The binder covers a patch of helices and adjoining loops on the bacterial CRISPR-associated protein Cmr5. Nonpolar side chains on the helices lie between two polar stretches, one bearing glutamine, serine and aspartate, the other rich in serine and lysine.

The target sequence is: MKKRIENYIEKAIKLIEEDLSNKKIESLSSAFNGYISSFGAALIQSDLKIAVALFENKKSSKKADSTYLMNLILRLIDENAEEDMLLKYIINSDENEKALKNKIKDAAIAVKLAIRTFDLKDE

The starting design, an 89-residue minibinder, is: SRRRREREEAEAAAARAAILNEGRTPPERQAILEEELEAVELMTRLMREAGKADIVESEEFRRFVRRLRAGEDLSLMDFFLEALRKRAQ

The two are predicted to dock like this:
């Protein structure tokens, strides 16, 4: 397993634990499994901005708030980001878009694996 | 027969919209719609920039937007994910 993904898994678990403890989220929805897998597929099939924009729309996710997943990814790739929205971070970034896309793909894989370590709430 | 089908679809759409908007004031419904249409505009721009204008110029997309304007509870995510999946194949 890629070292960056291993580091992101560890950090993602910690962030989710903190978010649950601090009531930033009340539970992890089982819908998040489908959302994060669909996001990974969208990254492969389309442009980075398109994939992120699809999942940063509160009105487009019916069962759970997919924007949480995008915020979690943002915190994994840059814990010091001033933006709270991953799309805005991408727009403002000077980083090579391919390199940024690869970091976001790795973070999405890590989030997918980290979610599995928690009890998930059925809708 | 076409007119009947279109009327029946419109009635079904109105019934779904009424259920969704239960307990919402007219200003709240308008604000929700405006946010959805802003998201549609963003996705349209991103799709065109990426060379995927065919998705947002399709009859399927025009129908989707009409249903959205009618107040149906539709998923932008589901529409675009399916469109992207079909295009990749």
């Amino acid at each position: 397993m890629k070292k960056r993904i291993e580091n992101y898994i560890e950090k993602a678990i910690k962030l989710i634990e903190e978010d649950l403890s601090n009531k930033k989220i009340e539970s992890l929805s089982s819908a998040f499994n489908g959302y994060i897998s669909s996001f990974g597929a969208a990254l492969i099939q389309s442009d980075l901005k398109i994939a992120v924009a699809l999942f940063e729309n509160k009105k487009s996710s019916k069962k759970a708030d997919s924007t949480y997943l995008m915020n979690l990814i943002l915190r994994l790739i840059d814990e010091n980001a001033e933006e709270d929205m991953l799309l805005k971070y991408i727009i403002n970034s000077d980083e090579n878009e391919k390199a940024l896309k690869n970091k976001i793909k790795d973070a999405a894989i890590a989030v997918k694996l980290a979610i599995r370590t928690f009890d998930l709430k059925d809708e | 027969s076409r007119r009947r089908r279109e009327r029946e679809e419109a009635e079904a759409a109105a019934a779904r919209a009424a259920i969704l908007n239960e307990g919402r004031t007219p200003p709240e419904r308008q604000a929700i719609l405006e946010e959805e249409l802003e998201a549609v505009e963003l996705m349209t721009r991103l799709m065109r920039e990426a060379g995927k204008a065919d998705i947002v110029e399709s009859e399927e997309f025009r129908r989707f937007v009409r249903r959205l304007r009618a107040g149906e509870d539709l998923s932008l995510m589901d529409f675009f994910l399916e469109a992207l999946r079909k295009r990749a194949q």

None of these designs has been made or assayed, so every structure and outcome here is a prediction.

At the start, the binder's second helix lays M43, L46 and M47 across target K49, I50, A53 and L54. Its fifth helix sets M77, F80 and L81 against the surface formed by target L54 and F55. Each round alters the current lead, the best design so far, and substitutions carry forward only if the variant ranks higher.

Round 1 makes L46V and M77L. Binder L46 rests on target K49 and I50, and M77 on target Y35, F55 and S60. Predicted affinity falls steeply, and no reliable binding arrangement emerges. Both replacements are shorter, so lost reach may be responsible.

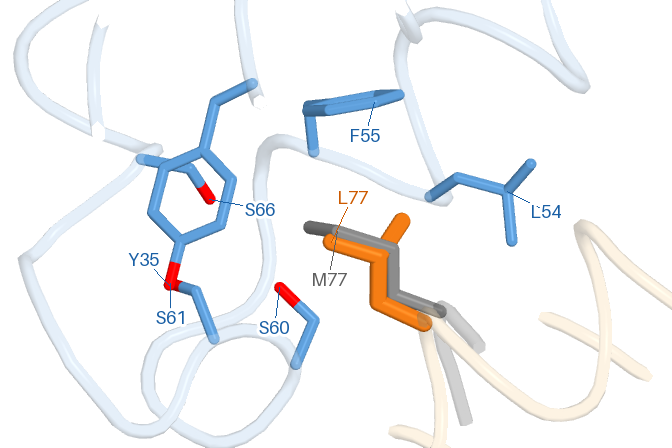
M77L near target Y35, F55 and S60, with the old side chain gray, the new one orange and target residues blue. Each close-up shows one of several predicted models, with close polar atoms joined by dashes; the text goes by what most predictions agree on, which may be fewer bonds.

Round 2 pairs S75D with A88H. The loop serine hydrogen-bonds to the backbone of target S60, and the fifth-helix alanine grazes target Q45. The variant ranks higher and becomes the current lead. H88 packs against target Q45, and binder E35 gains contact with target K59, while D75 only brushes target S60 and K62. Histidine's larger surface or aspartate's charge near lysines could explain the gain.

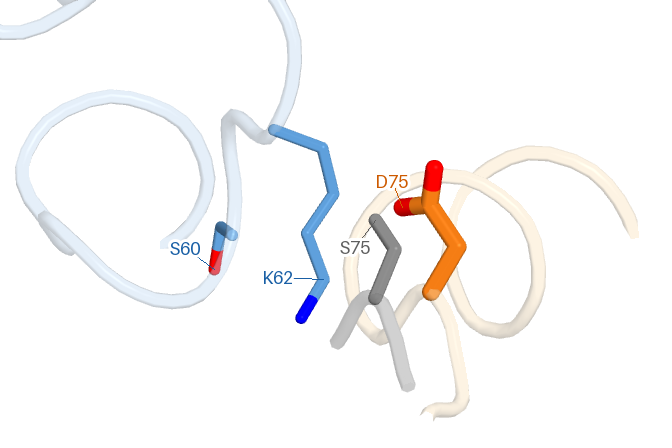
S75D beside target S60 and K62.

Round 3 brings L84G and R85Y to the fifth helix, where leucine meets target S46 and arginine skims target Q45. The calculation strongly disfavors the pair and cannot place the binder with confidence. Glycine removes a packing side chain and tends to loosen helices, a plausible cause, though tyrosine may contribute.

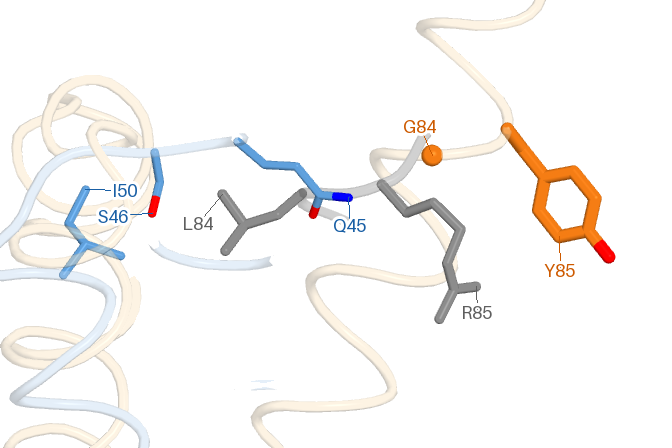
L84G and R85Y, overlaid on the earlier design's pose, near target Q45, S46 and I50.

In round 4, A50Q and L81Y replace an alanine against target D47 and a leucine against target L54 and F55. The design ranks far lower, with no dependable pose. Both side chains grow, so either could crowd the interface.

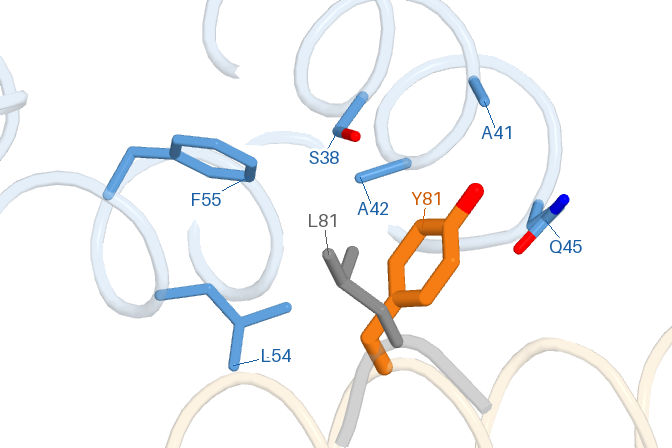
L81Y among target S38, A41, L54 and F55.

Round 5 tries D73Q and H88T. Binder D73 forms a salt bridge from its loop to target K62, and H88 leans on target Q45. Predicted affinity falls. Q73 holds no steady contact and T88 scarcely reaches target Q45, so lost charge pairing and lost packing may both count.

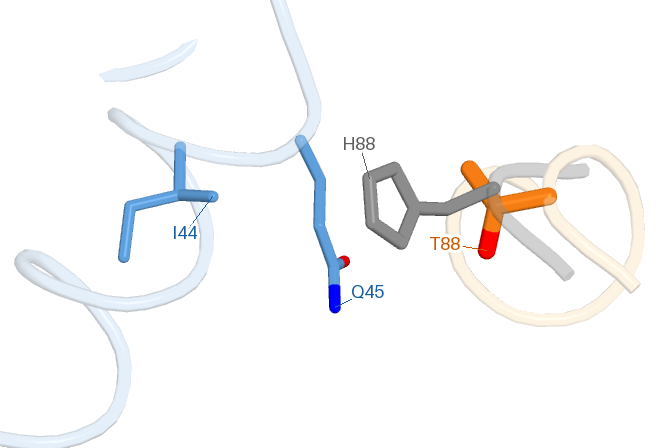
H88T beside target I44 and Q45.

Round 6 introduces I32A and L74F, at residues that lightly touch target K59 and K62, respectively. The pair is predicted to diminish binding. Both contacts remain marginal and do not explain the result.

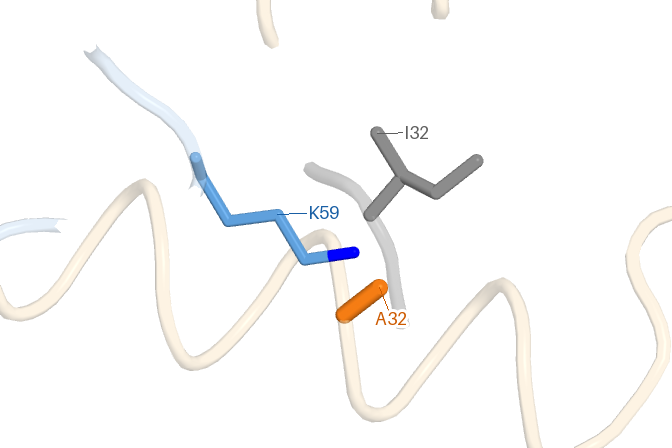
I32A near target K59.

Round 7 makes a single substitution, K52I, at a loop lysine lying against target S46. Predicted affinity rises, and I52 joins the current lead. It packs on target I50, while binder M77 gains a backbone hydrogen bond with target S60 and L81 reaches target S38. Pairing two isoleucines probably extends the water-excluding part of the interface.

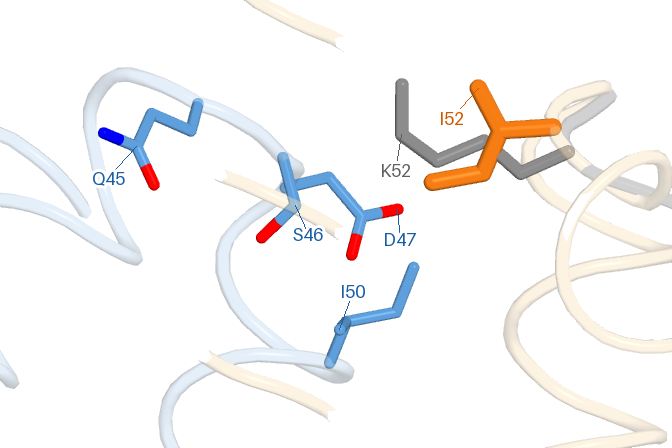
K52I with target S46, D47 and I50.

Round 8 combines L46F, at the leucine on target K49 and I50, with L76V, at one grazing target L54, K59 and S60. The variant ranks lower. F46 adds target A53 and L87 to its contacts, and V76 stays peripheral. Despite other new contacts, binder E35 loses target K59 and M77 loses target Y35, suggesting that a local gain can unsettle the fit elsewhere.

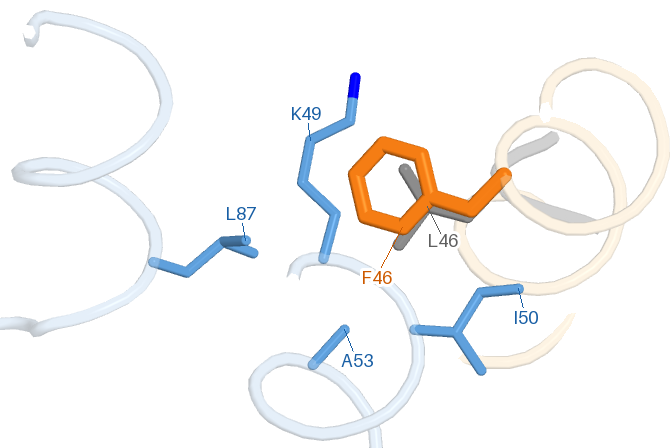
L46F among target K49, I50, A53 and L87.

Round 9 applies E36S and I52N to residues resting on target K59 and I50, respectively. Predicted affinity falls sharply. S36 has no stable partner, N52 hardly meets target I50, and salt bridges to target K59 and K62 disappear. Losing an acid near lysines and making a nonpolar contact polar could each be costly.

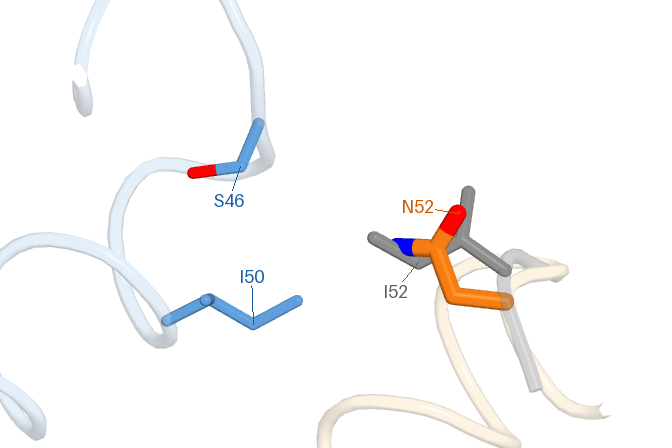
I52N beside target S46 and I50.

Round 10 tests E35F and D73E, at the acids paired with target K59 and K62. The variant is heavily disfavored by the calculation, and its placement is uncertain. Phenylalanine cannot form a salt bridge, and glutamate's extra length may misalign the other one.

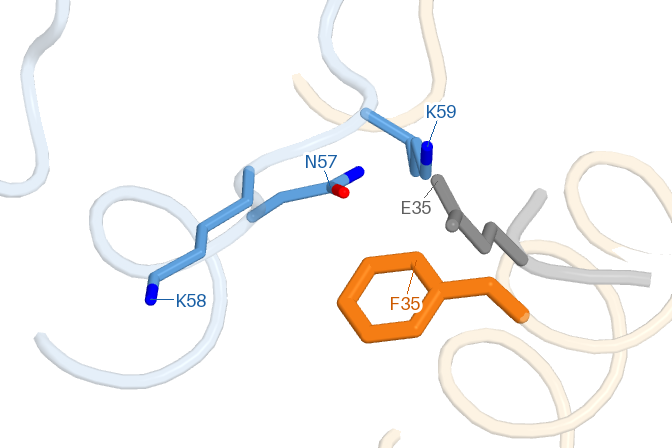
E35F near target N57, K58 and K59.

Round 11 makes E35Q and A39L on the second helix, where glutamate bridges to target K59 and alanine contacts target N57. Together they are predicted to boost binding, and both carry forward. Q35 still lies against target K59 without the salt bridge, and L39 spans target N57 and S60. The added packing may outweigh the losses, which include binder M43's contact with target A53 and M77's backbone hydrogen bond.

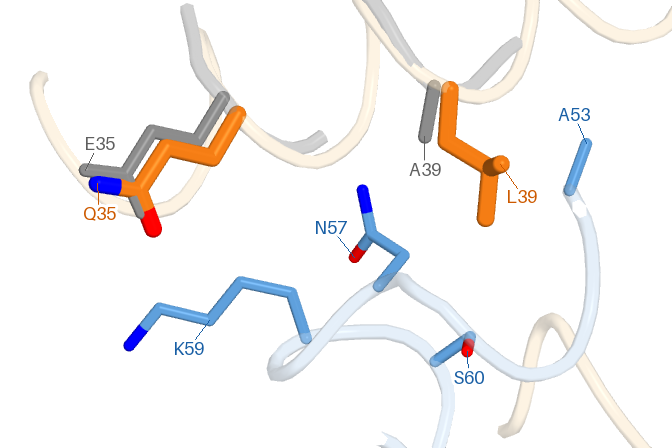
E35Q and A39L with target N57, K59 and S60.

Round 12 joins Q35Y, at the glutamine on target K59, with D75S, at the aspartate skimming target S60 and K62. The design ranks much lower. The new tyrosine moves onto target N57 and K58, hydrogen-bonding to the latter's backbone, while S75 remains marginal. Binder E36 and L74 lose their bonds to target K62, so a looser hold on that loop is a likely reason.

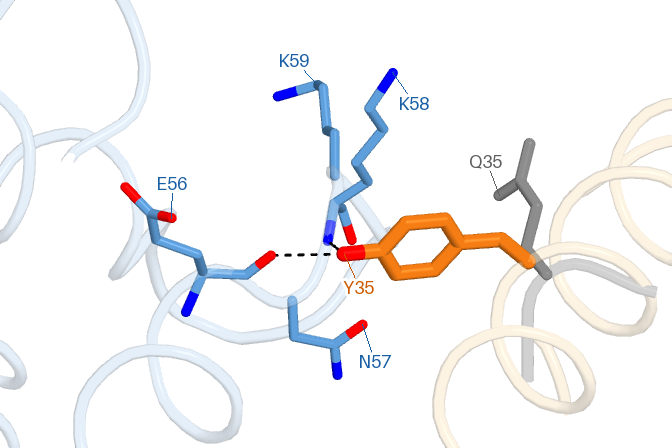
Q35Y near target N57, K58 and K59.

In round 13, L39K replaces the leucine covering target N57 and S60. Predicted affinity is about unchanged, and the current lead stays. K39 hydrogen-bonds to target N57 and the backbones of target A53 and E56, but binder E36, D73 and L74 lose their bonds to target K62. The gains and losses appear to cancel.

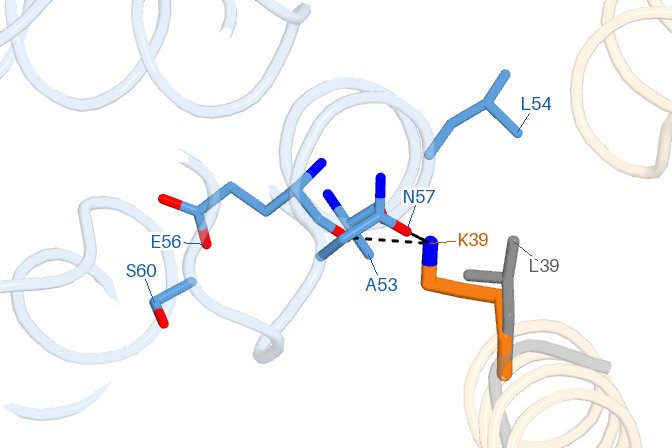
L39K among target A53, E56, N57 and S60.

Round 14 tries I52L and R85T, where isoleucine sits on target I50 and arginine brushes target Q45. The calculation disfavors the pair. L52 shifts to target S46, T85 stays peripheral, and binder E36 loses its salt bridge. Side-chain shape may therefore matter at position 52, although this round does not isolate it.

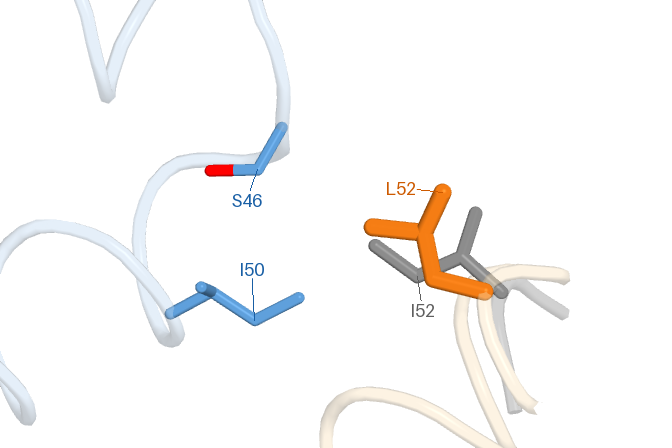
I52L beside target S46 and I50.

Round 15 makes L46I alone, at the leucine against target K49 and I50. Predicted affinity falls greatly, leaving no trustworthy pose. Like the valine of round 1, isoleucine branches next to the backbone, which probably suits this helical site poorly.

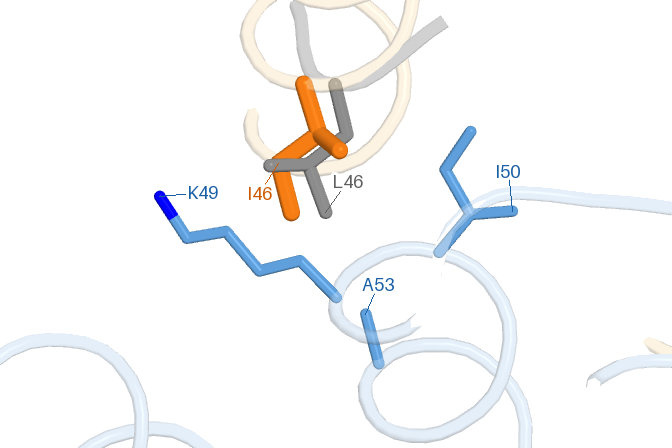
L46I with target K49, I50 and A53.

Round 16 repeats L46I and adds L84F, at the leucine on target S46. This variant ranks far lower. Binder I46 retains target K49 and I50, and F84 spreads over target A42, S46, I50 and L54, but M77 loses target L54. Because L46I alone is so costly, phenylalanine's own effect is unclear.

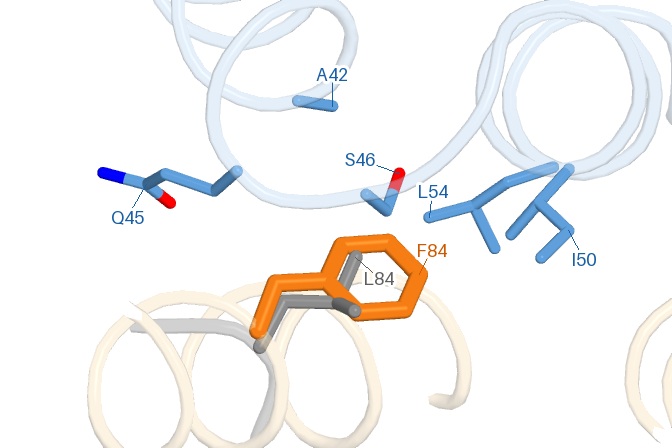
L84F among target A42, S46, I50 and L54.

Round 17 introduces A50L at an alanine now just within reach of target D47 and I50. It is predicted to diminish binding greatly. The leucine packs against both, but binder M43 comes off target L54. Extra bulk may wedge the surfaces apart, which would also fit A50Q in round 4.

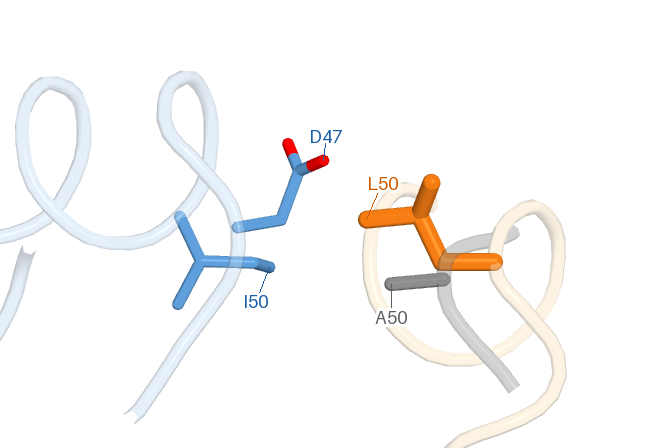
A50L beside target D47 and I50.

Round 18 combines E36K and L81Y. The glutamate pairs with target K62, and the leucine covers target S38, L54 and F55. Predicted affinity falls. K36 only grazes target K59, Y81 trades target L54 and F55 for A41, and binder D73 swaps its salt bridge for other contacts with target K62. Charge repulsion and lost nonpolar packing are both plausible causes.

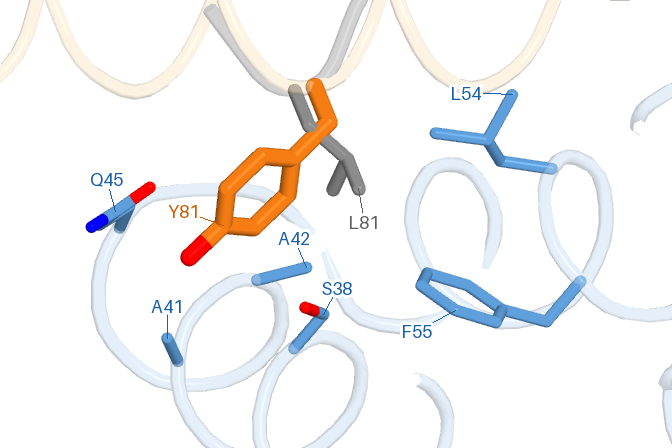
L81Y with target S38, A41, L54 and F55.

Round 19 makes L84A, at the leucine touching target S46. The calculation strongly disfavors it and finds no convincing pose. Alanine suits helices, so the missing side chain is the likelier cause, here and perhaps with glycine in round 3.

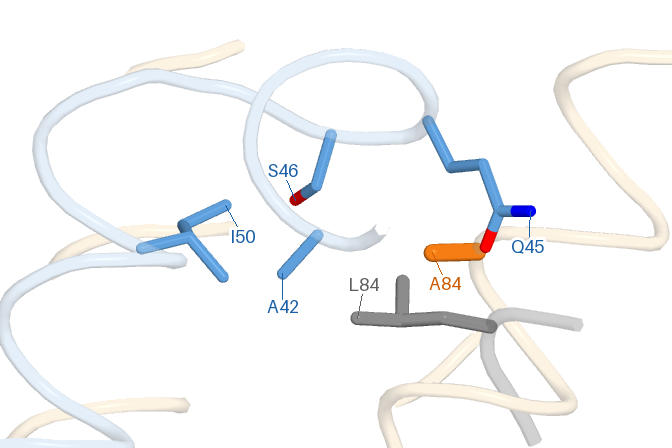
L84A near target A42, Q45, S46 and I50.

The best design overall comes from round 11. It carries E35Q, A39L, K52I, S75D and A88H, has a confidently predicted interface, and ranks far higher than the start.

Its sequence is: SRRRREREEAEAAAARAAILNEGRTPPERQAILEQELELVELMTRLMREAGIADIVESEEFRRFVRRLRAGEDLDLMDFFLEALRKRHQ

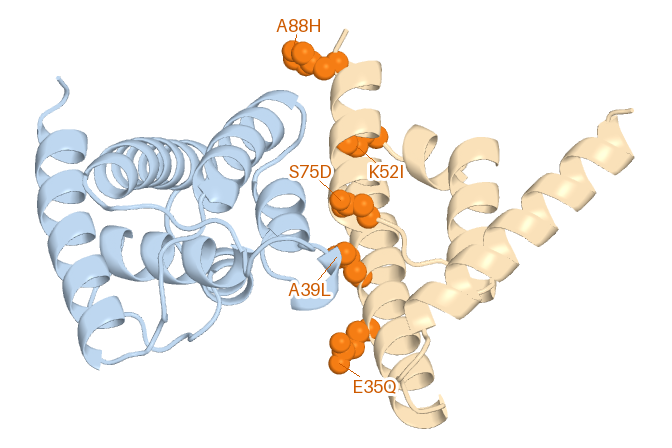
The whole final complex, with the target pale blue, the binder pale orange and side chains that differ from the start as orange spheres.

Against Cmr5, the predictions favor a closely fitted nonpolar center, with binder M43, M47, M77, F80 and L81 covering target I50, L54 and F55. Single substitutions give the clearest guidance: leucine at binder positions 46 and 84, a small residue at 50, and isoleucine at 52.

Around that center, the evidence comes mostly from paired substitutions and is less certain. It favors binder acids E36 and D73 facing target K62, histidine at 88 against target Q45, and glutamine at 35 together with leucine at 39, where lysine does about as well.

The predictions argue against branching near the backbone at binder position 46, bulk at 50 and a shortened side chain at 84, and more tentatively against aromatic rings at 35 and tyrosine at 81. A larger side chain that gains local contacts often ranks lower when established contacts are lost elsewhere.